# An antibody Fv against an ArsR/SmtB transcription factor

The most distinctive residue of this site is an asparagine near the end of a helix, which the starting antibody reaches with both chains. It belongs to an ArsR/SmtB family transcription factor from Oceanobacillus. All structures and binding outcomes here come from computation, and none has been measured.

Target sequence: MRIYTIVSNIRFMEGKELDRVFYALSDSKRRSIIEMLSEKEMTVSQIANSFSISLVGVSKHIKVLEHAGLIEVLRIGRVKQCRLNGPKFKRSLKWMNTYGTVWRASEKRLELELQKSKKKE

Starting Fv: VH: EVQLVESGGGLVQPGGSLRLSCAASGYTGRFSQINWVRQAPGKGLEWMGWINTYNGDTIYADSVKGRFTFSLDTSKSTAYLQMNSLRAEDTAVYYCARVELPRQRNYWGQGTLVTVSS VL: DIQMTQSPSSLSASVGDRVTITCKASQNINNDLAWYQQKPGKAPKALIYSASSLQSGVPYRFSGSGSGTDFTLTISSLQPEDFATYYCQQTFIRPLTFGQGTKVEIK

A model of the two together, with the target as the first chain:
Amino acid sequence: MRIYTIVSNIRFMEGKELDRVFYALSDSKRRSIIEMLSEKEMTVSQIANSFSISLVGVSKHIKVLEHAGLIEVLRIGRVKQCRLNGPKFKRSLKWMNTYGTVWRASEKRLELELQKSKKKE
Amino acid sequence: EVQLVESGGGLVQPGGSLRLSCAASGYTGRFSQINWVRQAPGKGLEWMGWINTYNGDTIYADSVKGRFTFSLDTSKSTAYLQMNSLRAEDTAVYYCARVELPRQRNYWGQGTLVTVSS
Amino acid sequence: DIQMTQSPSSLSASVGDRVTITCKASQNINNDLAWYQQKPGKAPKALIYSASSLQSGVPYRFSGSGSGTDFTLTISSLQPEDFATYYCQQTFIRPLTFGQGTKVEIK
Repeated sequence: MRIYTIVSNIRFMEGKELDRVFYALSDSKRRSIIEMLSEKEMTVSQIANSFSISLVGVSKHIKVLEHAGLIEVLRIGRVKQCRLNGPKFKRSLKWMNTYGTVWRASEKRLELELQKSKKKE
Repeated sequence: EVQLVESGGGLVQPGGSLRLSCAASGYTGRFSQINWVRQAPGKGLEWMGWINTYNGDTIYADSVKGRFTFSLDTSKSTAYLQMNSLRAEDTAVYYCARVELPRQRNYWGQGTLVTVSS
Repeated sequence: DIQMTQSPSSLSASVGDRVTITCKASQNINNDLAWYQQKPGKAPKALIYSASSLQSGVPYRFSGSGSGTDFTLTISSLQPEDFATYYCQQTFIRPLTFGQGTKVEIK
């Protein structure tokens, strides 16, 4: 199938690495943290005050995001500063972007086949 | 740019109820918190709690927990403060303050006076 | 709860003076401190967040400094419109407590 062939020529990150990324993104609070960090670096305490959860709870979310490589945590004295890992984040989305493109190509082929069918008698 | 307008204040007897509104215009942030702050006549500012506009989560200060409830009507860009079992010591100007995250832009309404007297 | 103590409670100053207001936290709050200005009969106006970051539209004569437990708001050259009451607020741990206020009066 041509769709399968197109996808097989594209290199994705390792399967276990991609699993960590999808797990990290499966939680709405973690996605909101990513959105905030796309605008501005934040300390762990500033992130905690953006949600109605404890500092311990936010720290667990930060560890999951860091383990997936989606954010970096920098120590500046006793303060932990979080920032988005832009290059890794772009690579992580490649799988979803690839299949979105394949879907549109398949949809266009179906439209062309339907048009041919309408022209027969 | 962002404007907040409180309304619903007035005179109420002890034990009564009142609902305050905080209407926002110019609102553009996805993540914000609506803080409620009150100021008794001649006194300082008292933080009462917040409601997260993204998901409706609330935090209440102990002084109002159980008697006051925050809520949202996102279709009207309006936050509400329901006050029950009002006491004379609840007499204050009530402010809503919006904090836009993560940049912490902070906007205040003009306040609305609540007077609780017998 | 974190107690915020402002000093002084009030001060008198002349236009052009350098004014310094301090705010002390009962425990470490990192840099999670905000400053507000309130004129009589009016709503508070946010001046500073995160100890030293100026809110949009606030004149540069206002500055904040400090971290941990000791914080300072400075007005470098007092203007007639700066006579007001100033409040600090810690934004580190709920409840987000305010200082008692500092009134700046004309001399």

HC and LC mark the antibody's heavy and light chains, and residues without a prefix belong to the target. Numbering is sequential along each chain, not Kabat. Each candidate is compared with the parent sequence, meaning the best design so far.

## Asn49 and the light chain

The first candidate is LC Leu96→Trp, in CDR-L3, where the leucine has no lasting contact with the target. Predicted affinity increases, and this becomes the parent sequence. The tryptophan packs against Asn49, probably because its broad ring spans a gap that leucine cannot. HC Trp50 also gains packing against Phe51 and Ser52, and HC Asp57 gains a hydrogen bond to Ser52.

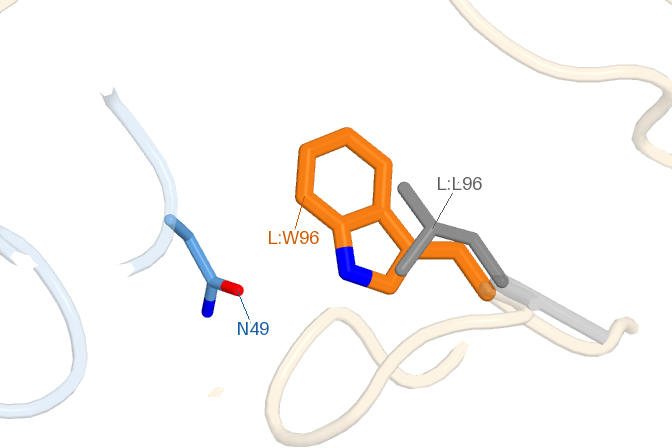
LC Leu96→Trp beside Asn49, with the old side chain in gray, the new one in orange and the target in blue. Throughout, dashed lines are the polar contacts of just the one model drawn; some don't hold up in repeat predictions, and the text doesn't count them.

Next is HC Gln33→Thr + HC Ile34→Thr + HC Glu100→Asp + LC Trp96→Leu. HC Gln33 hydrogen-bonds to the Asn49 backbone and LC Trp96 packs on that residue, while the other two make no regular contact. The candidate comes out far behind in the prediction, with no reliable binding pose. Weakening the hold on Asn49 from both chains is a plausible cause, though the edits cannot be separated.

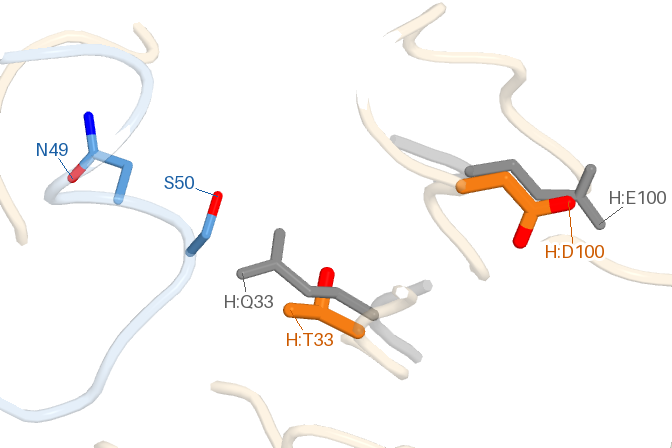
HC Gln33→Thr and HC Glu100→Asp, shown with Asn49 and Ser50.

LC Ser53→Lys + LC Phe92→Leu + LC Trp96→Leu changes a serine with no stable contact and two aromatics. LC Phe92 rests on Ser45 and hydrogen-bonds through its backbone to Asn49, the partner of LC Trp96. Predicted affinity decreases sharply, and the antibody cannot be placed with confidence. Leucines may cover this helix too poorly, although the new lysine could also contribute.

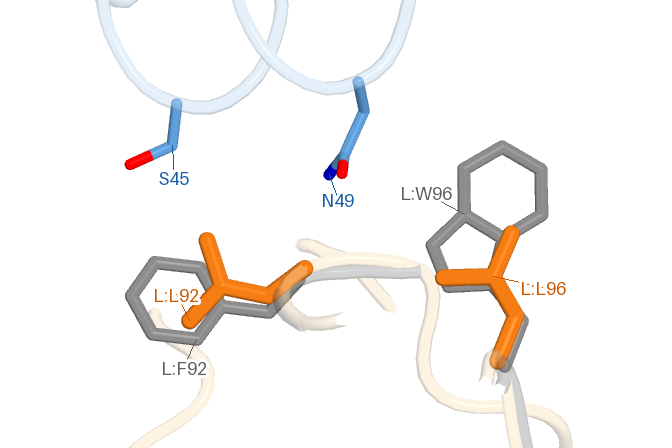
LC Phe92→Leu and LC Trp96→Leu, shown with Ser45 and Asn49.

LC Asn28→Leu alters a CDR-L1 residue that only grazes Arg78. The prediction is essentially unchanged, so the edit is not kept. Leucine is just as marginal, suggesting that this position is too peripheral for extra hydrophobicity to matter.

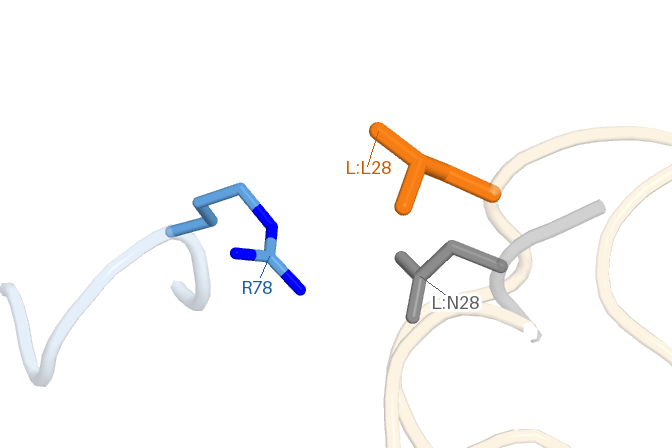
LC Asn28→Leu near Arg78.

## The Met36 patch and the Ser52 loop

In HC Asp57→Leu + HC Leu101→Met + HC Pro102→Leu, the aspartate being replaced packs and hydrogen-bonds with Ser52. In CDR-H3, HC Leu101 sits against Ser50, and HC Pro102 against Met36, Glu39, Lys40 and Met42. This combination falls far behind in the prediction and yields no trustworthy pose. A leucine side chain cannot hydrogen-bond to Ser52, and another may fit poorly where proline sat.

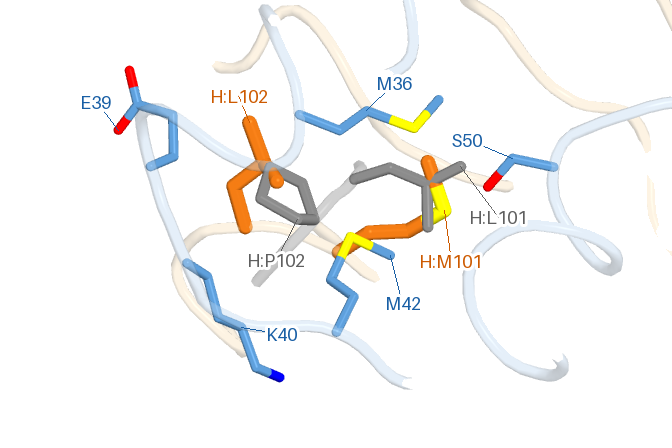
HC Pro102→Leu and HC Leu101→Met, shown with Met36, Glu39, Lys40, Met42 and Ser50.

HC Asp57→Glu + HC Pro102→Ala + LC Ser50→Ala revisits the Ser52 hydrogen bond and the Met36 patch, and changes a serine that brushes Gln46. The decrease in predicted affinity is large, again without a dependable pose. Glutamate may overreach Ser52, or alanine may underfill the patch. Since both this candidate and the previous one change HC Asp57 and HC Pro102, neither shows which position matters more.

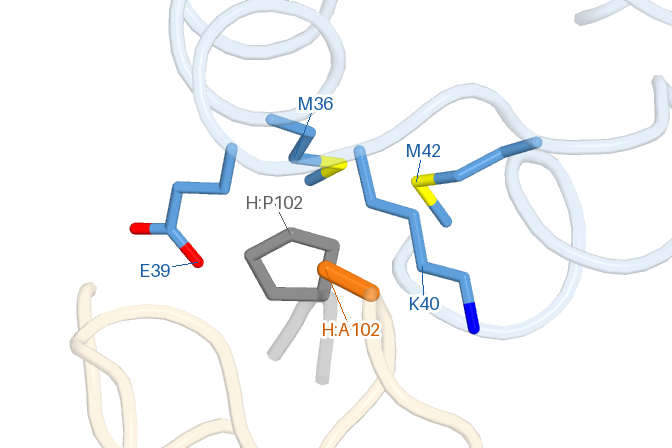
HC Pro102→Ala, shown with Met36, Glu39, Lys40 and Met42.

HC Thr58→Ser removes a methyl group from a CDR-H2 residue at the fringe of Ser52. It comes out level in the prediction and is not carried forward. The serine stays at the fringe, so the methyl probably does little for the interface.

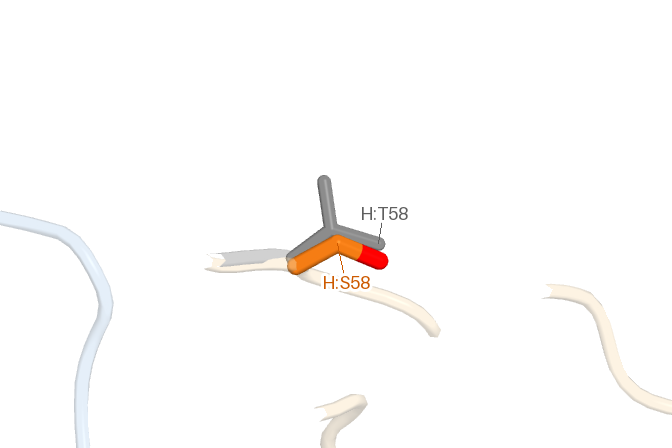
HC Thr58→Ser, with no target residue near enough to be drawn.

## The backbone at Phe51 and Glu39

LC Arg94→Phe replaces a CDR-L3 arginine that hydrogen-bonds to the Phe51 backbone. Predicted affinity decreases, and the parent sequence stays. The new ring packs on Asn49, but the hydrogen bond is gone. An exposed backbone carbonyl suits a donor such as arginine, and extra packing apparently does not make up for losing it.

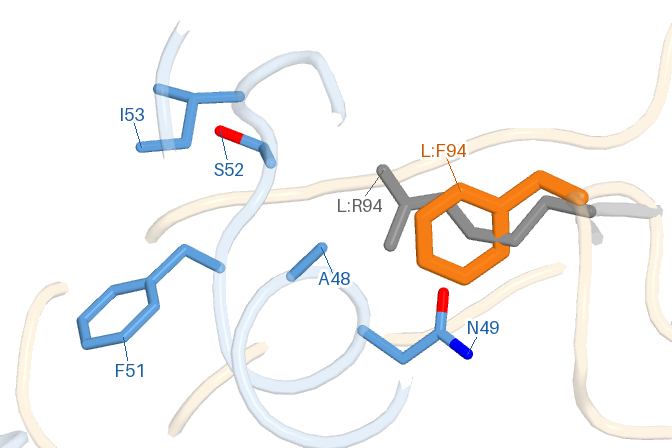
LC Arg94→Phe beside the target stretch from Ala48 to Ile53.

HC Arg103→Met changes another arginine, this one hydrogen-bonded to the Glu39 backbone. Predicted affinity holds about steady, and the arginine is retained. Methionine lies against Lys40 instead, so either the two interactions are of similar value or neither counts for much.

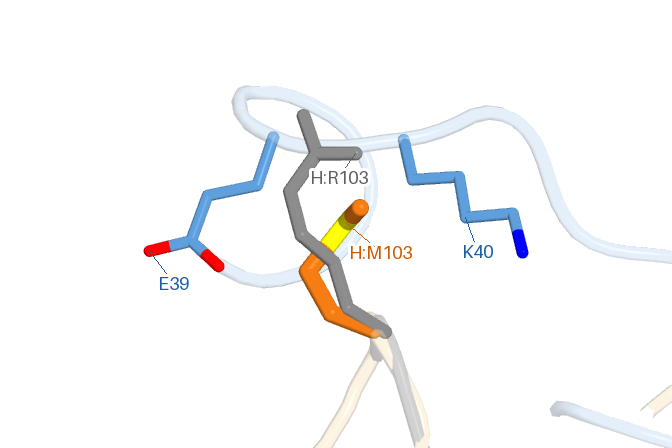
HC Arg103→Met beside Glu39 and Lys40.

HC Trp50→Val + HC Tyr54→His + LC Arg94→Tyr edits residues around Phe51. The tryptophan packs on Phe51 and Ser52, the tyrosine skims Phe51, and the arginine binds its backbone. The candidate ends up far behind in the prediction, with no credible pose. Losing the large ring along with the arginine may leave this loop unsupported, though no single edit can be blamed.

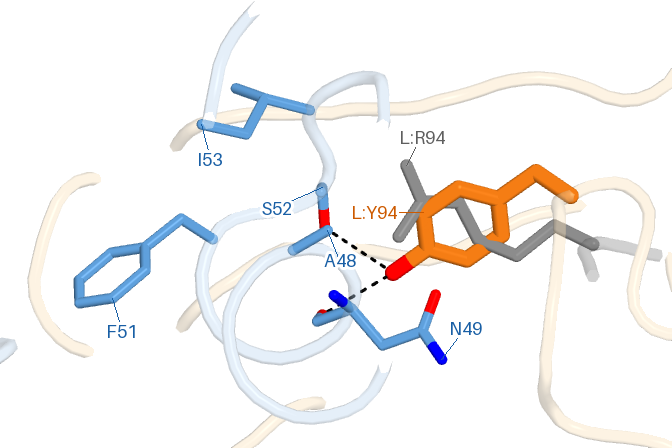
LC Arg94→Tyr beside the target stretch from Ala48 to Ile53.

## The surface from Lys29 to Ser50

HC Arg30→Lys + HC Leu101→Met + HC Pro102→Val starts from an arginine that packs and forms a salt bridge with Glu35, the leucine on Ser50, and the proline on the Met36 patch. It comes out ahead in the prediction and becomes the parent sequence.

Lysine keeps the salt bridge, methionine reaches Asn49 as well as Ser50, and valine covers the same residues as proline. LC Ser50 gains a hydrogen bond to Gln46, while LC Asp32 loses its bond to Gln46 and LC Phe92 its backbone bond to Asn49. A closer CDR-H3 fit could explain the gain, but no edit is isolated. HC Met101 also appeared in a candidate that fell far behind, so its effect there was evidently not decisive or depended on its neighbors.

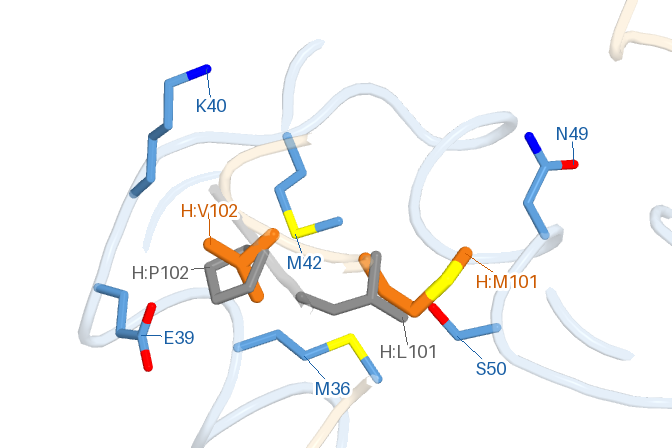
HC Pro102→Val and HC Leu101→Met, shown with Met36, Glu39, Lys40, Met42, Asn49 and Ser50.

HC Gln33→Thr + HC Thr58→Lys + HC Met101→Leu + LC Phe92→Leu touches the hydrogen bond to the Asn49 backbone, the fringe of Ser52, the packing on Asn49 and Ser50, and the ring on Ser45, respectively. Predicted affinity decreases, so none is kept.

HC Leu101 preserves the methionine's contacts, and HC Lys58 remains peripheral. HC Thr33 loses the hydrogen bond, however, and LC Leu92 only skims Ser45 and Leu55, making these two smaller side chains the likelier causes. Elsewhere, HC Phe31 loses Ser32, HC Trp50 loses Ser52, and HC Tyr54 loses a bond to the Ser50 backbone, which small gains at Glu35 and Ser52 seem not to offset.

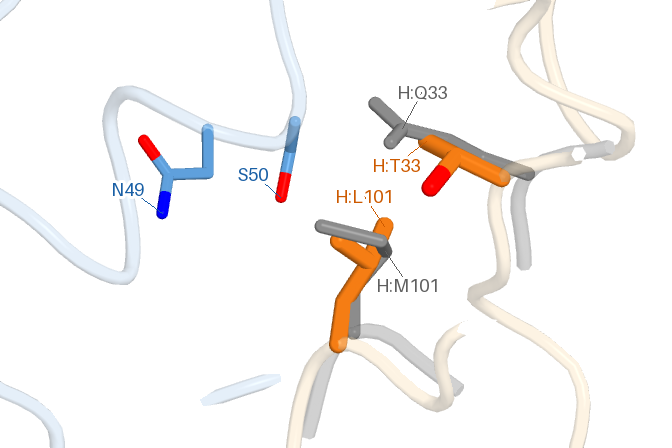
HC Met101→Leu and HC Gln33→Thr beside Asn49 and Ser50.

In HC Tyr54→Phe + HC Asn55→Glu + HC Asn106→Arg + LC Asp32→Glu, the tyrosine hydrogen-bonds to the Ser50 backbone and the aspartate to Ser45. Neither asparagine holds a contact. Predicted affinity increases, and the parent sequence takes on all four edits.

HC Phe54 packs among Met36, Ser50 and Phe51, a largely nonpolar setting that suits a plain ring. HC Glu55 lies against Lys29 and Phe51 and forms a salt bridge with the lysine. The longer LC Glu32 hydrogen-bonds to both Ser45 and Asn49, while HC Arg106 stays out of contact. Together, the additions presumably outweigh the loss of the tyrosine's bond and of light-chain contacts with Val79 and Gln46.

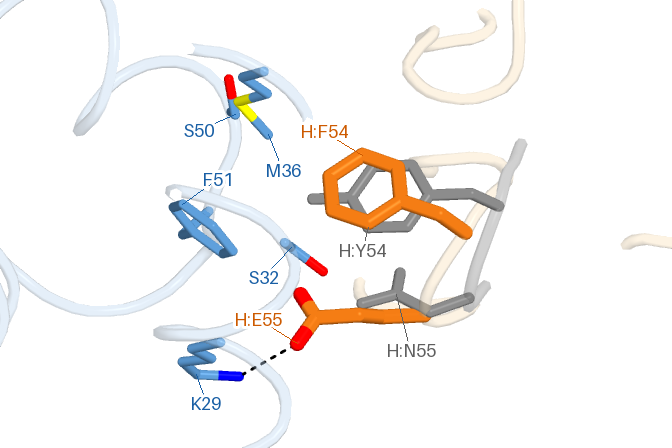
HC Tyr54→Phe and HC Asn55→Glu, shown with Lys29, Ser32, Met36, Ser50 and Phe51.

HC Met101→Ile puts a branched side chain where methionine now packs on Ser50. The prediction hardly moves, and methionine stays. Isoleucine adds Met36, HC Phe54 picks up Ser32, and LC Phe92 regains its backbone bond to Asn49. Meanwhile HC Trp50 loses Ser52, LC Glu32 its bond to Asn49, and LC Arg94 a bond to the Ile53 backbone, so the changes may simply cancel.

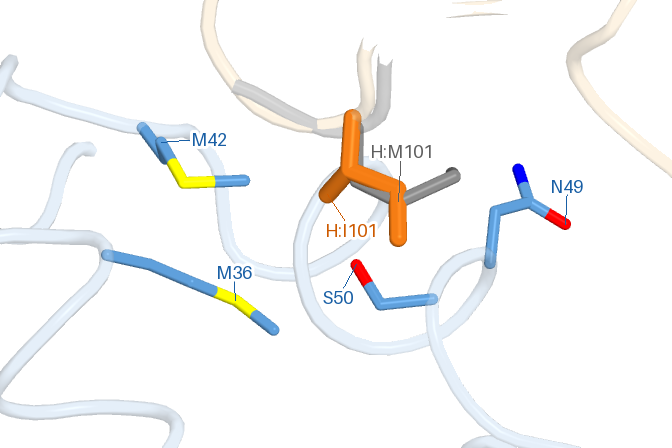
HC Met101→Ile, shown with Met36, Met42, Asn49 and Ser50.

## The whole interface

The best design carries HC Arg30→Lys + HC Tyr54→Phe + HC Asn55→Glu + HC Leu101→Met + HC Pro102→Val + HC Asn106→Arg + LC Asp32→Glu + LC Leu96→Trp. It comes out far ahead of the starting Fv in the prediction, with a confidently modelled interface.

Final Fv: VH: EVQLVESGGGLVQPGGSLRLSCAASGYTGKFSQINWVRQAPGKGLEWMGWINTFEGDTIYADSVKGRFTFSLDTSKSTAYLQMNSLRAEDTAVYYCARVEMVRQRRYWGQGTLVTVSS VL: DIQMTQSPSSLSASVGDRVTITCKASQNINNELAWYQQKPGKAPKALIYSASSLQSGVPYRFSGSGSGTDFTLTISSLQPEDFATYYCQQTFIRPWTFGQGTKVEIK

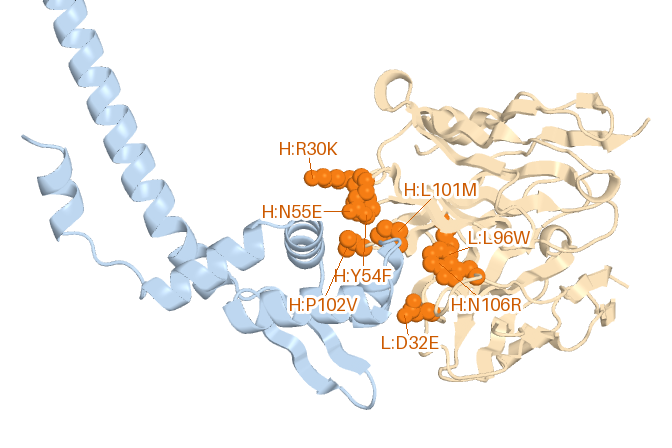
The final complex, with the target in pale blue, the antibody in pale orange and the side chains that differ from the start as orange spheres.

The predictions favor surrounding Asn49 with a large aromatic at LC 96 and hydrogen bonds from HC Gln33, LC Glu32 and the LC Thr91 backbone, with LC Phe92 covering nearby Ser45. Along the Phe51 loop, they favor a long hydrogen-bond donor at LC 94, supported by HC Trp50 and HC Asp57. The single edits at LC 96 and LC 94 give the clearest evidence, and the other preferences are inferred from combinations and contacts.

Around Met36 and Ser50, the favored side chains are hydrophobic: phenylalanine at HC 31 and HC 54, a compact valine at HC 102, and a medium-sized residue such as methionine or isoleucine at HC 101. The charged edges suit a cation at HC 30 for Glu35 and an anion at HC 55 for Lys29. The edits tried alone at LC 28, HC 58 and HC 103 make little predicted difference. The predictions argue against shrinking the interface aromatics, shortening HC Gln33, or trading LC Arg94 for a ring.